User: Which surface does the antibody fragment cover on this bacterial HicA family toxin, from a type II toxin-antitoxin system?

Target: MAEGDTDLLELMRRTRRGWGQSDFDRLYRSFGFREITRPRAPHRVYVHPEFTELRATVGWHRALAKGYATTAVRLIDTLLSRQAEQEREEEKGDST

Starting design: VH: QVQLQQSGAELVRPGTSVKVSCKASGYTNTNIFIEWIKQRPGQGLEWIGVIDTKEQLDNYNEKFRVKATLTADKSSSTAYMQLSSLTSDDSAVYFCARGNLFYWGQGTLVTVSA VL: DIVMTQAAPSVPVTPGESVSISCRSSKSLRARYSPQFFFWFLQRPGQSPQVLIYRDKKRASGVPDRFSGSGSGTAFTLRISRVEAEDVGVYYCMQRSGTYLTFGSGTRLEIK

The two are predicted to dock like this:
């Protein structure tokens, strides 16, 4: 299940400060999120195209990096949990 | 079961506009997140753009930014694509898709004929 | 702008044999940690496209294991073993490394 940038995810889990927009862009894209913001918008919006309730906005203000990192870790942990559940169901093949 | 139902075929004249609809069913989420794709015979598939009603955003392939306008009506779970100033190059099948392209509408044939 | 190139517009095959369909991207698609960017689709006659392979090599639900994806970087291959009549159609590769989706021109599989 380690198909995203799990090294970057773990770094953000341990250290929630010092991250810029490009770090969140790399992290979200590596886990399959789509950036749907028009070019040059001040915020970047990321939506997972399979689980569209999983979404985040990342702004330019670097003082808010802790909040963005906390959100990113939570969303990606939720995503990985959803994907693991989906895979278990597929492997069992409706064994009921 | 997720389904996307598109409006029927259109035969239209050059210089006019047409509006294609894509109605979603089988979802519990009322937010509309829909991709639009064009297919001309022999030219394959081209991405037109995406609309997301939760963020009130639409983003386009630059080739289609003037040609296409994406809108949606959340109360009817319907996405729309309007094509303007039609020419013969716009004759194609147009698809809507969702769920990371796992769910596709049946396609809408638009034929622009002088 | 990432261009997806499928050099062969059609590929003939005898039923029961294997075939490979190639796709090249103008830029590397694989991030060090994420193969999220590459898809294979099949469009059967009169139907909408359907996903065969996503996340580079993962088969979509219900796709038989005789379909397999391989490759990385800029060169990708779809292999179909033991081809059946229902495999007839046009195969498209696609990338989504950014907000834009780009499809290859398609390769038609023809049964002899």
């Amino acid at each position: 299940m380690a198909e995203g940038d799990t090294d970057l995810l773990e770094l953000m889990r341990r250290t929630r400060r010092g991250w810029g927009q490009s770090d969140f862009d790399r992290l979200y894209r590596s886990f399959g999120f789509r950036e749907i913001t028009r070019p040059r918008a001040p915020h970047r919006v990321y939506v997972h195209p399979e689980f569209t309730e999983l979404r985040a906005t990342v702004g330019w203000h670097r003082a808010l990096a802790k909040g963005y990192a906390t959100t990113a870790v939570r969303l990606i942990d939720t995503l990985l949990s959803r994907q693991a559940e989906q895979e278990r169901e597929e492997e069992k093949g409706d064994s009921t | 079961q997720v389904q996307l139902q598109q409006s029927g075929a259109e035969l239209v004249r050059p210089g006019t506009s047409v509006k294609v609809s894509c109605k979603a069913s089988g979802y519990t989420n009322t937010n509309i997140f829909i991709e639009w794709i064009k297919q001309r015979p022999g030219q394959g598939l081209e991405w037109i753009g995406v609309i997301d009603t939760k963020e009130q955003l639409d983003n386009y392939n630059e080739k289609f930014r003037v040609k296409a306008t994406l809108t949606a009506d959340k109360s009817s779970s319907t996405a729309y694509m309007q094509l303007s100033s039609l020419t013969s190059d716009d004759s194609a099948v147009y698809f809507c898709a969702r769920g990371n392209l796992f769910y596709w509408g049946q396609g809408t044939l638009v034929t622009v004929s002088a | 702008d990432i261009v997806m190139t499928q050099a062969a517009p059609s590929v003939p095959v005898t039923p029961g044999e294997s075939v490979s369909i190639s796709c090249r991207s103008s830029k590397s698609l694989r991030a060090r940690y994420s193969p999220q960017f590459f898809f294979w689709f099949l469009q059967r006659p009169g139907q909408s496209p359907q996903v065969l392979i996503y996340r580079d090599k993962k088969r979509a639900s219900g796709v038989p294991d005789r379909f397999s994806g391989s490759g990385s970087g800029t060169a990708f291959t779809l292999r179909i073993s033991r081809v059946e009549a229902e495999d007839v159609g046009v195969y498209y590769c696609m990338q989504r490394s950014g907000t834009y989706l780009t499809f290859g021109s398609g390769t038609r599989l023809e049964i002899k």

Advisor: It covers an acidic N-terminal stretch, the end of a helix at Ser30, the loop from Gly32 to Pro39, and neighbouring strands and loops through Arg55. H: and L: mark the binder's heavy and light chains, numbered sequentially; unprefixed residues are the target's. All structures and binding changes here are predicted, not measured. Each design is compared with the parent, the best so far.

User: H:Asp52 lies against Ile36 and pairs with Arg55, while L:Lys58 pairs with Glu87. What about H:aspartate 52 to tyrosine with L:lysine 58 to isoleucine?

Advisor: Predicted affinity is far lower, and no reliable binding mode emerges. Both changes remove salt bridges, so either could be responsible.

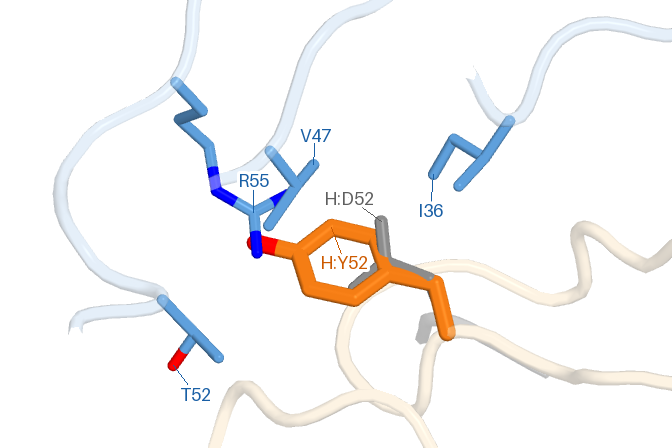
H:aspartate 52 to tyrosine near Ile36 and Arg55, with old side chains gray, new ones orange and target residues blue. In every panel, a dashed line is a polar contact in that particular model; the description keeps to bonds found in a majority of the models.

User: And H:aspartate 52 to leucine with H:lysine 54 to threonine? Both original residues contact Arg55.

Advisor: This ranks lower, with an uncertain placement. Leucine cannot balance arginine's charge, a plausible cost, though threonine may contribute.

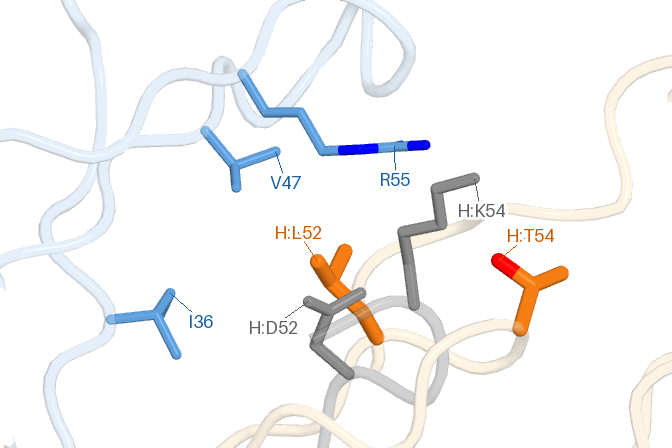
H:aspartate 52 to leucine and H:lysine 54 to threonine, near Ile36 and Arg55.

User: H:Asn31, in the first heavy loop, only grazes Arg55. What does H:asparagine 31 to serine do?

Advisor: It is predicted to destabilize the complex. The binder's position becomes unclear, and so faint a contact doesn't explain why.

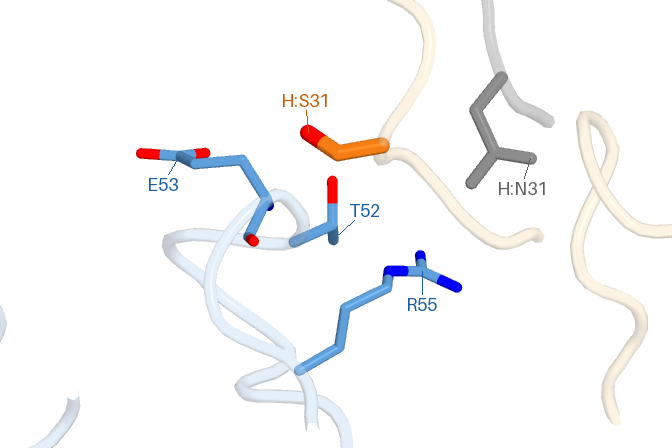
H:asparagine 31 to serine, near Thr52 and Arg55.

User: Its neighbour has no lasting target contact. How does H:isoleucine 32 to lysine fare?

Advisor: It ranks much lower, without a dependable pose. Isoleucine may support the loop from within, where a charge would fit poorly.

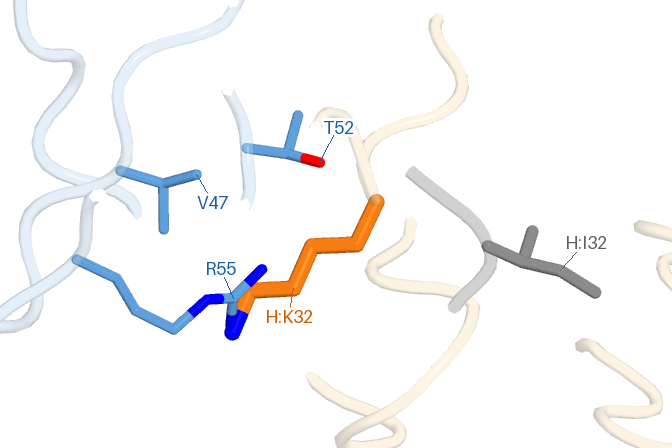
H:isoleucine 32 to lysine, with Val47, Thr52 and Arg55.

User: In the first light loop, L:Tyr33 rests against Asp5 and Asp7, hydrogen bonding to Asp7. What about L:tyrosine 33 to asparagine?

Advisor: Predicted affinity is far higher, and this becomes the parent. Asparagine nestles against Asp5 and hydrogen bonds to it, including backbone to backbone. The smaller side chain probably lets the loops approach closely. Elsewhere, H:Asn31 gains a backbone hydrogen bond to Thr52, H:Phe33 trades Thr52 for Arg34, and L:Ser97 loses its bond to Arg29.

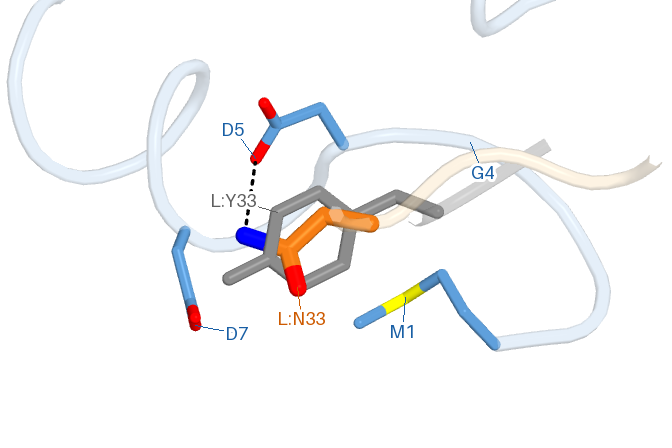
L:tyrosine 33 to asparagine, near Asp5 and Asp7.

User: What about H:glutamine 56 to glycine with L:arginine 96 to threonine? The glutamine makes no regular contact; the arginine bonds to Gly32's backbone and leans on Arg34 despite their like charges.

Advisor: The design ranks far lower and finds no convincing pose. Threonine may be too short to reach Gly32, and glycine may loosen the second heavy loop.

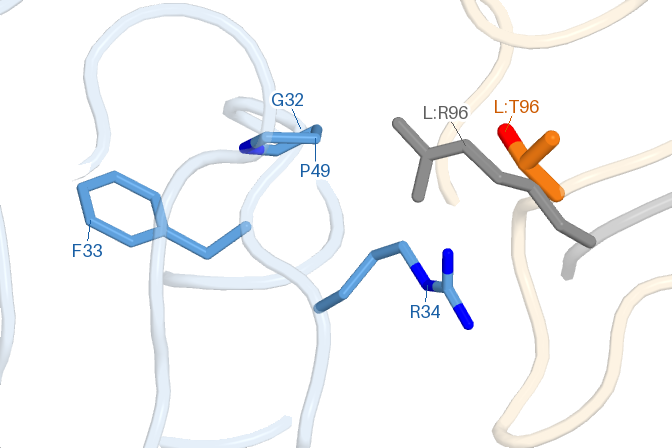
L:arginine 96 to threonine, near Gly32 and Arg34.

User: Suppose the residues bonding to Thr52 and Asp5 both change: H:asparagine 31 to phenylalanine and L:asparagine 33 to arginine?

Advisor: That is predicted to destabilize the complex greatly, leaving its arrangement unresolved. Arginine complements aspartate in charge, but either bulky replacement could disrupt a close fit.

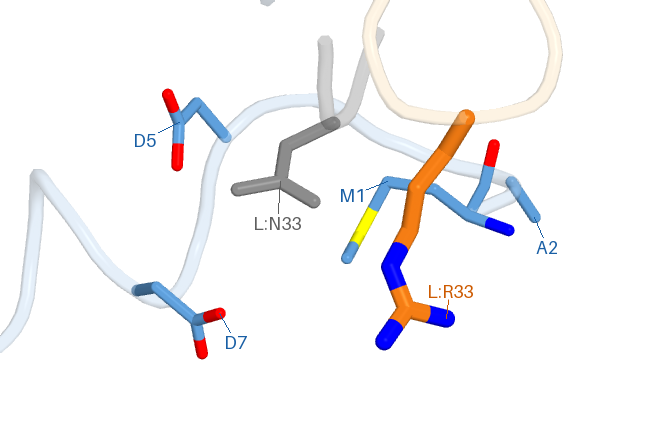
L:asparagine 33 to arginine, near Asp5 and Asp7.

User: H:Leu57 sits on Ile36 and Val45, and L:Leu101 brushes Arg34. How about H:leucine 57 to phenylalanine with L:leucine 101 to phenylalanine?

Advisor: Predicted affinity is much lower, with no trustworthy placement. Both remain hydrophobic, so size or shape is the likelier problem.

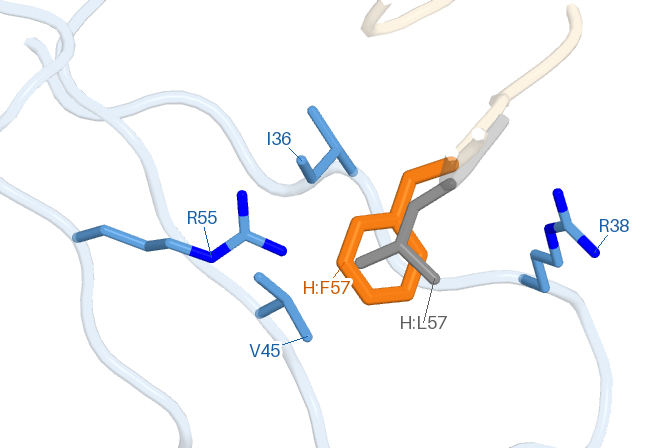
H:leucine 57 to phenylalanine, near Ile36 and Val45.

User: H:Asp58 forms a salt bridge with Arg38, and L:Arg96 contacts Gly32 and Arg34. What follows from H:aspartate 58 to leucine with L:arginine 96 to tyrosine?

Advisor: It ranks lower. Tyrosine keeps the Gly32 bond and Arg34 packing, but leucine merely skims Ile36 and Thr37, and L:Asn33 loses its backbone bond to Asp5. The missing salt bridge is a likely cost, though it isn't isolated.

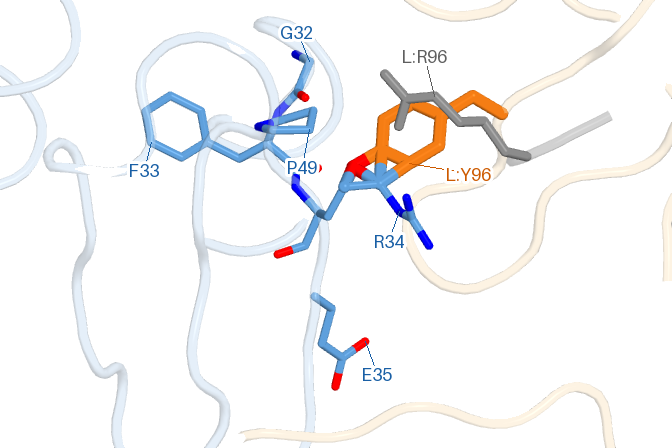
L:arginine 96 to tyrosine, near Gly32 and Arg34.

User: Now that H:Asn31 bonds to Thr52, what does H:asparagine 31 to serine do?

Advisor: Predicted affinity is far lower. Serine hardly reaches Thr52 or Arg55, and the backbone bond between L:Asn33 and Asp5 also disappears. Since serine fares poorly in both parents, asparagine may help shape this loop.

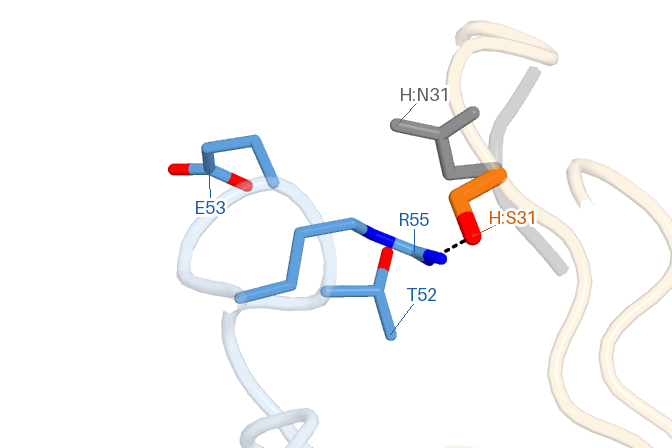
H:asparagine 31 to serine, beside Thr52, Glu53 and Arg55.

User: L:Arg32 grazes Asp5, while L:Phe37 covers Ser30 and Gly32. What about L:arginine 32 to tyrosine with L:phenylalanine 37 to alanine?

Advisor: The pair ranks much lower, and its docking is uncertain. Alanine probably leaves a gap at the helix end, while tyrosine removes a positive charge near the acidic stretch.

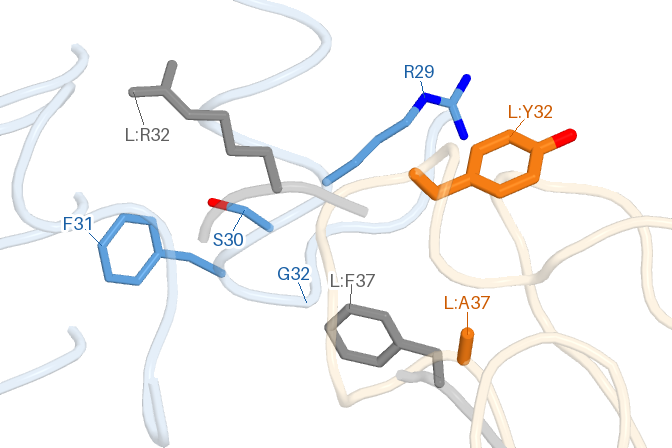
L:phenylalanine 37 to alanine and L:arginine 32 to tyrosine, with Ser30 and Gly32.

User: And H:asparagine 31 to phenylalanine with L:lysine 58 to alanine? The asparagine bonds to Thr52; the lysine now scarcely meets Glu87.

Advisor: This is predicted to destabilize the complex severely, with no clear pose. Given serine's results, I suspect the lost asparagine more.

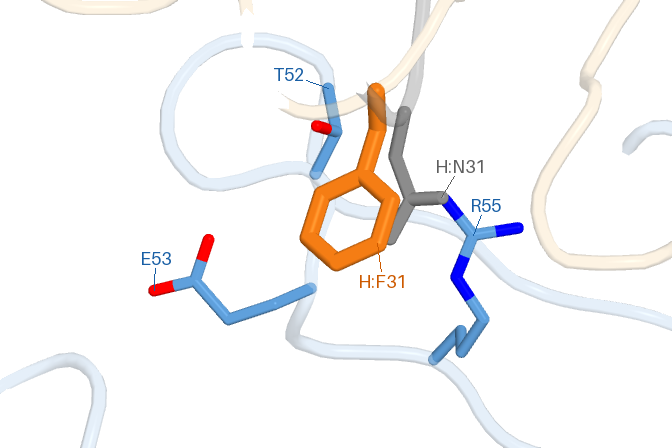
H:asparagine 31 to phenylalanine, near Thr52 and Glu53.

User: H:Phe33 lies against Arg34, Ile36, Val47 and Pro49, and H:Glu55 pairs with Arg55. How do H:phenylalanine 33 to leucine and H:glutamate 55 to arginine fare?

Advisor: They rank far lower, and the binder has no well-defined position. Arginine facing Arg55 should turn attraction into repulsion; leucine's share can't be separated here.

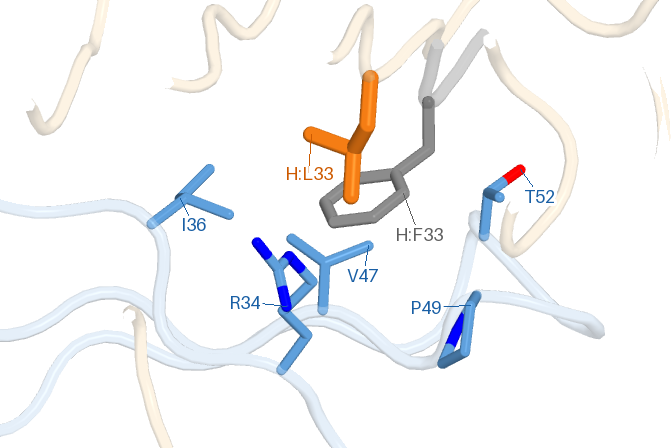
H:phenylalanine 33 to leucine, near Ile36, Val47 and Pro49.

User: What about H:phenylalanine 33 to tyrosine on that same patch, with L:leucine 101 to glycine at Arg34's edge?

Advisor: Predicted affinity is much lower. The binder adopts a different pose, with tyrosine against Phe51, Glu53 and Arg82, and glycine making no stable contact. The hydroxyl may suit the original nonpolar patch poorly, or glycine may unsettle the third light loop.

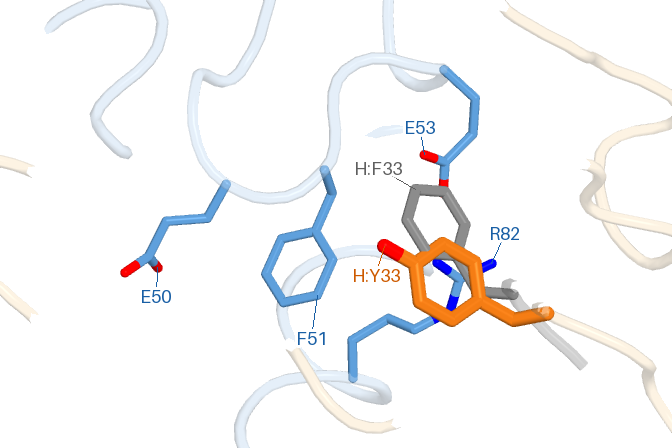
H:phenylalanine 33 to tyrosine, with Phe51, Glu53 and Arg82.

User: H:Asn29 brushes Thr52 and Glu53, and H:Glu55 pairs with Arg55. What of H:asparagine 29 to tyrosine with H:glutamate 55 to glutamine?

Advisor: This ranks far lower, lacking a reliable pose. Glutamine gives up the salt bridge, and tyrosine could crowd the Thr52 loop.

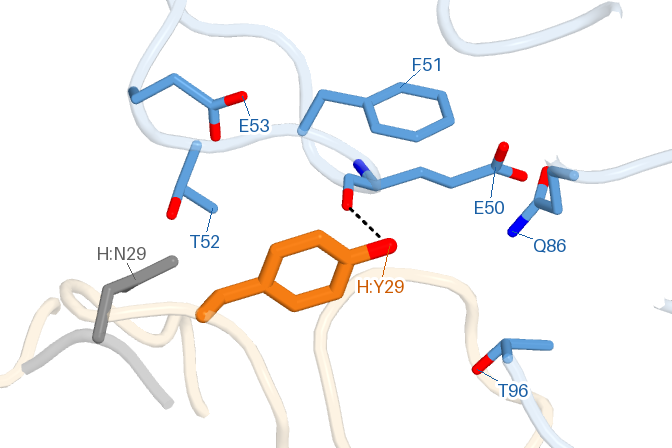
H:asparagine 29 to tyrosine, near Thr52 and Glu53.

User: L:Pro35 rests on Glu3. What does L:proline 35 to tyrosine do?

Advisor: It is predicted to destabilize the complex greatly, and the placement becomes doubtful. Proline's rigidity probably shapes the loop that presents L:Asn33.

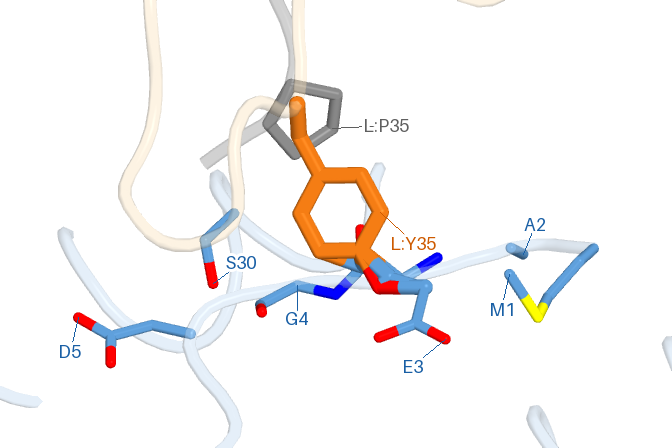
L:proline 35 to tyrosine, near Glu3 and Asp5.

User: L:Thr99 bonds to Arg34 through its backbone. What about L:threonine 99 to arginine with H:phenylalanine 33 to leucine, on the patch around Ile36?

Advisor: Predicted affinity is higher, making this the parent. Leucine keeps Arg34, Ile36 and Pro49 but loses Val47. Arginine retains the backbone bond, forms a salt bridge with Glu35, bonds to Thr37's backbone and lies against Pro39. These gains plausibly outweigh repulsion from nearby Arg29 and Arg44, though neither change is tested alone. Leucine's earlier result now points more toward its partner, H:Arg55.

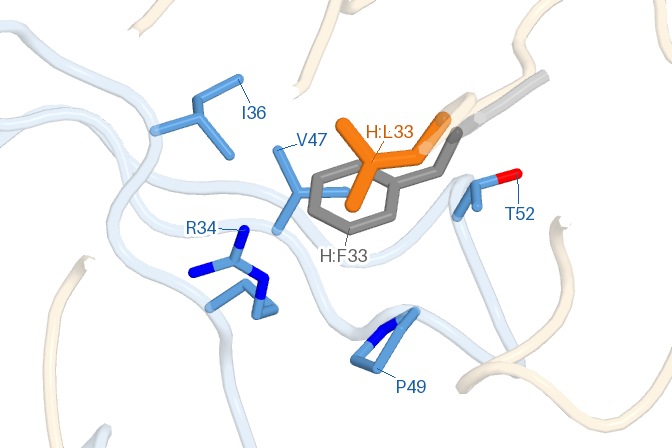
H:phenylalanine 33 to leucine, beside Arg34, Ile36 and Pro49.

User: L:Arg96 still bonds to Gly32 and leans on Arg34. What about L:arginine 96 to threonine alone?

Advisor: It ranks far lower. Threonine loses Gly32 and only grazes Arg34. Nearby backbone bonds form to Arg29 and Glu35, but the first light loop loses contacts with Asp5 and Ser30. Reach seems to matter, since tyrosine can preserve the Gly32 bond.

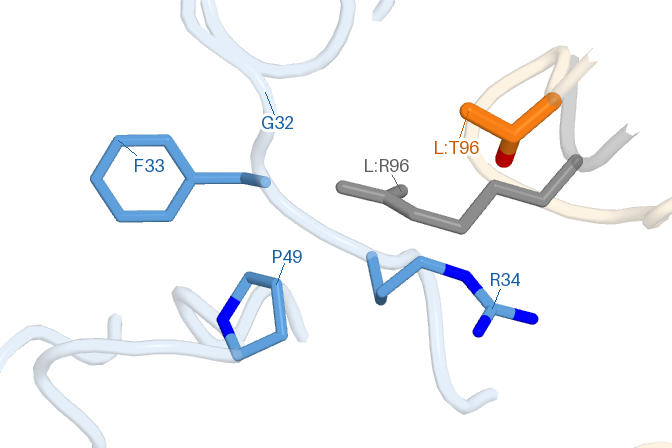
L:arginine 96 to threonine, beside Gly32 and Arg34.

User: Which design is best overall?

Advisor: The one carrying L:tyrosine 33 to asparagine, H:phenylalanine 33 to leucine and L:threonine 99 to arginine. It ranks far higher than the start, with moderate confidence in its predicted interface.

Final design: VH: QVQLQQSGAELVRPGTSVKVSCKASGYTNTNILIEWIKQRPGQGLEWIGVIDTKEQLDNYNEKFRVKATLTADKSSSTAYMQLSSLTSDDSAVYFCARGNLFYWGQGTLVTVSA VL: DIVMTQAAPSVPVTPGESVSISCRSSKSLRARNSPQFFFWFLQRPGQSPQVLIYRDKKRASGVPDRFSGSGSGTAFTLRISRVEAEDVGVYYCMQRSGRYLTFGSGTRLEIK

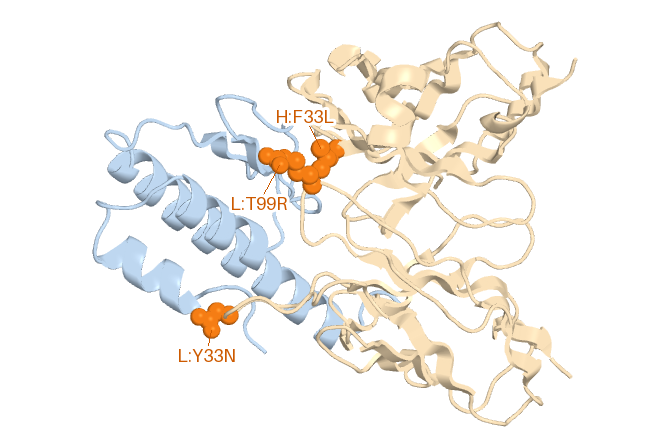
The whole final complex, with the target pale blue, the binder pale orange and changed side chains as orange spheres.

User: What does this target want from a binder?

Advisor: The predictions favor acidic partners for its arginines: H:Glu35 for Arg34, H:Asp52 for Arg55 and H:Asp58 for Arg38. They favor moderately sized hydrophobic residues, H:Leu33 and H:Leu57, around Ile36, Val45 and Pro49, and long side chains, L:Arg96 and L:Arg99, reaching Gly32, Glu35 and Thr37. At the edges they favor compact amides, L:Asn33 at Asp5 and H:Asn31 at Thr52, with L:Phe37 covering the helix end.

Single changes argue against shortening L:Arg96 or H:Asn31, charging H:Ile32, or putting tyrosine in place of L:Pro35. Paired changes suggest, less firmly, avoiding the loss of acids near Arg55 and Arg38, and extra aromatic bulk on the hydrophobic patch.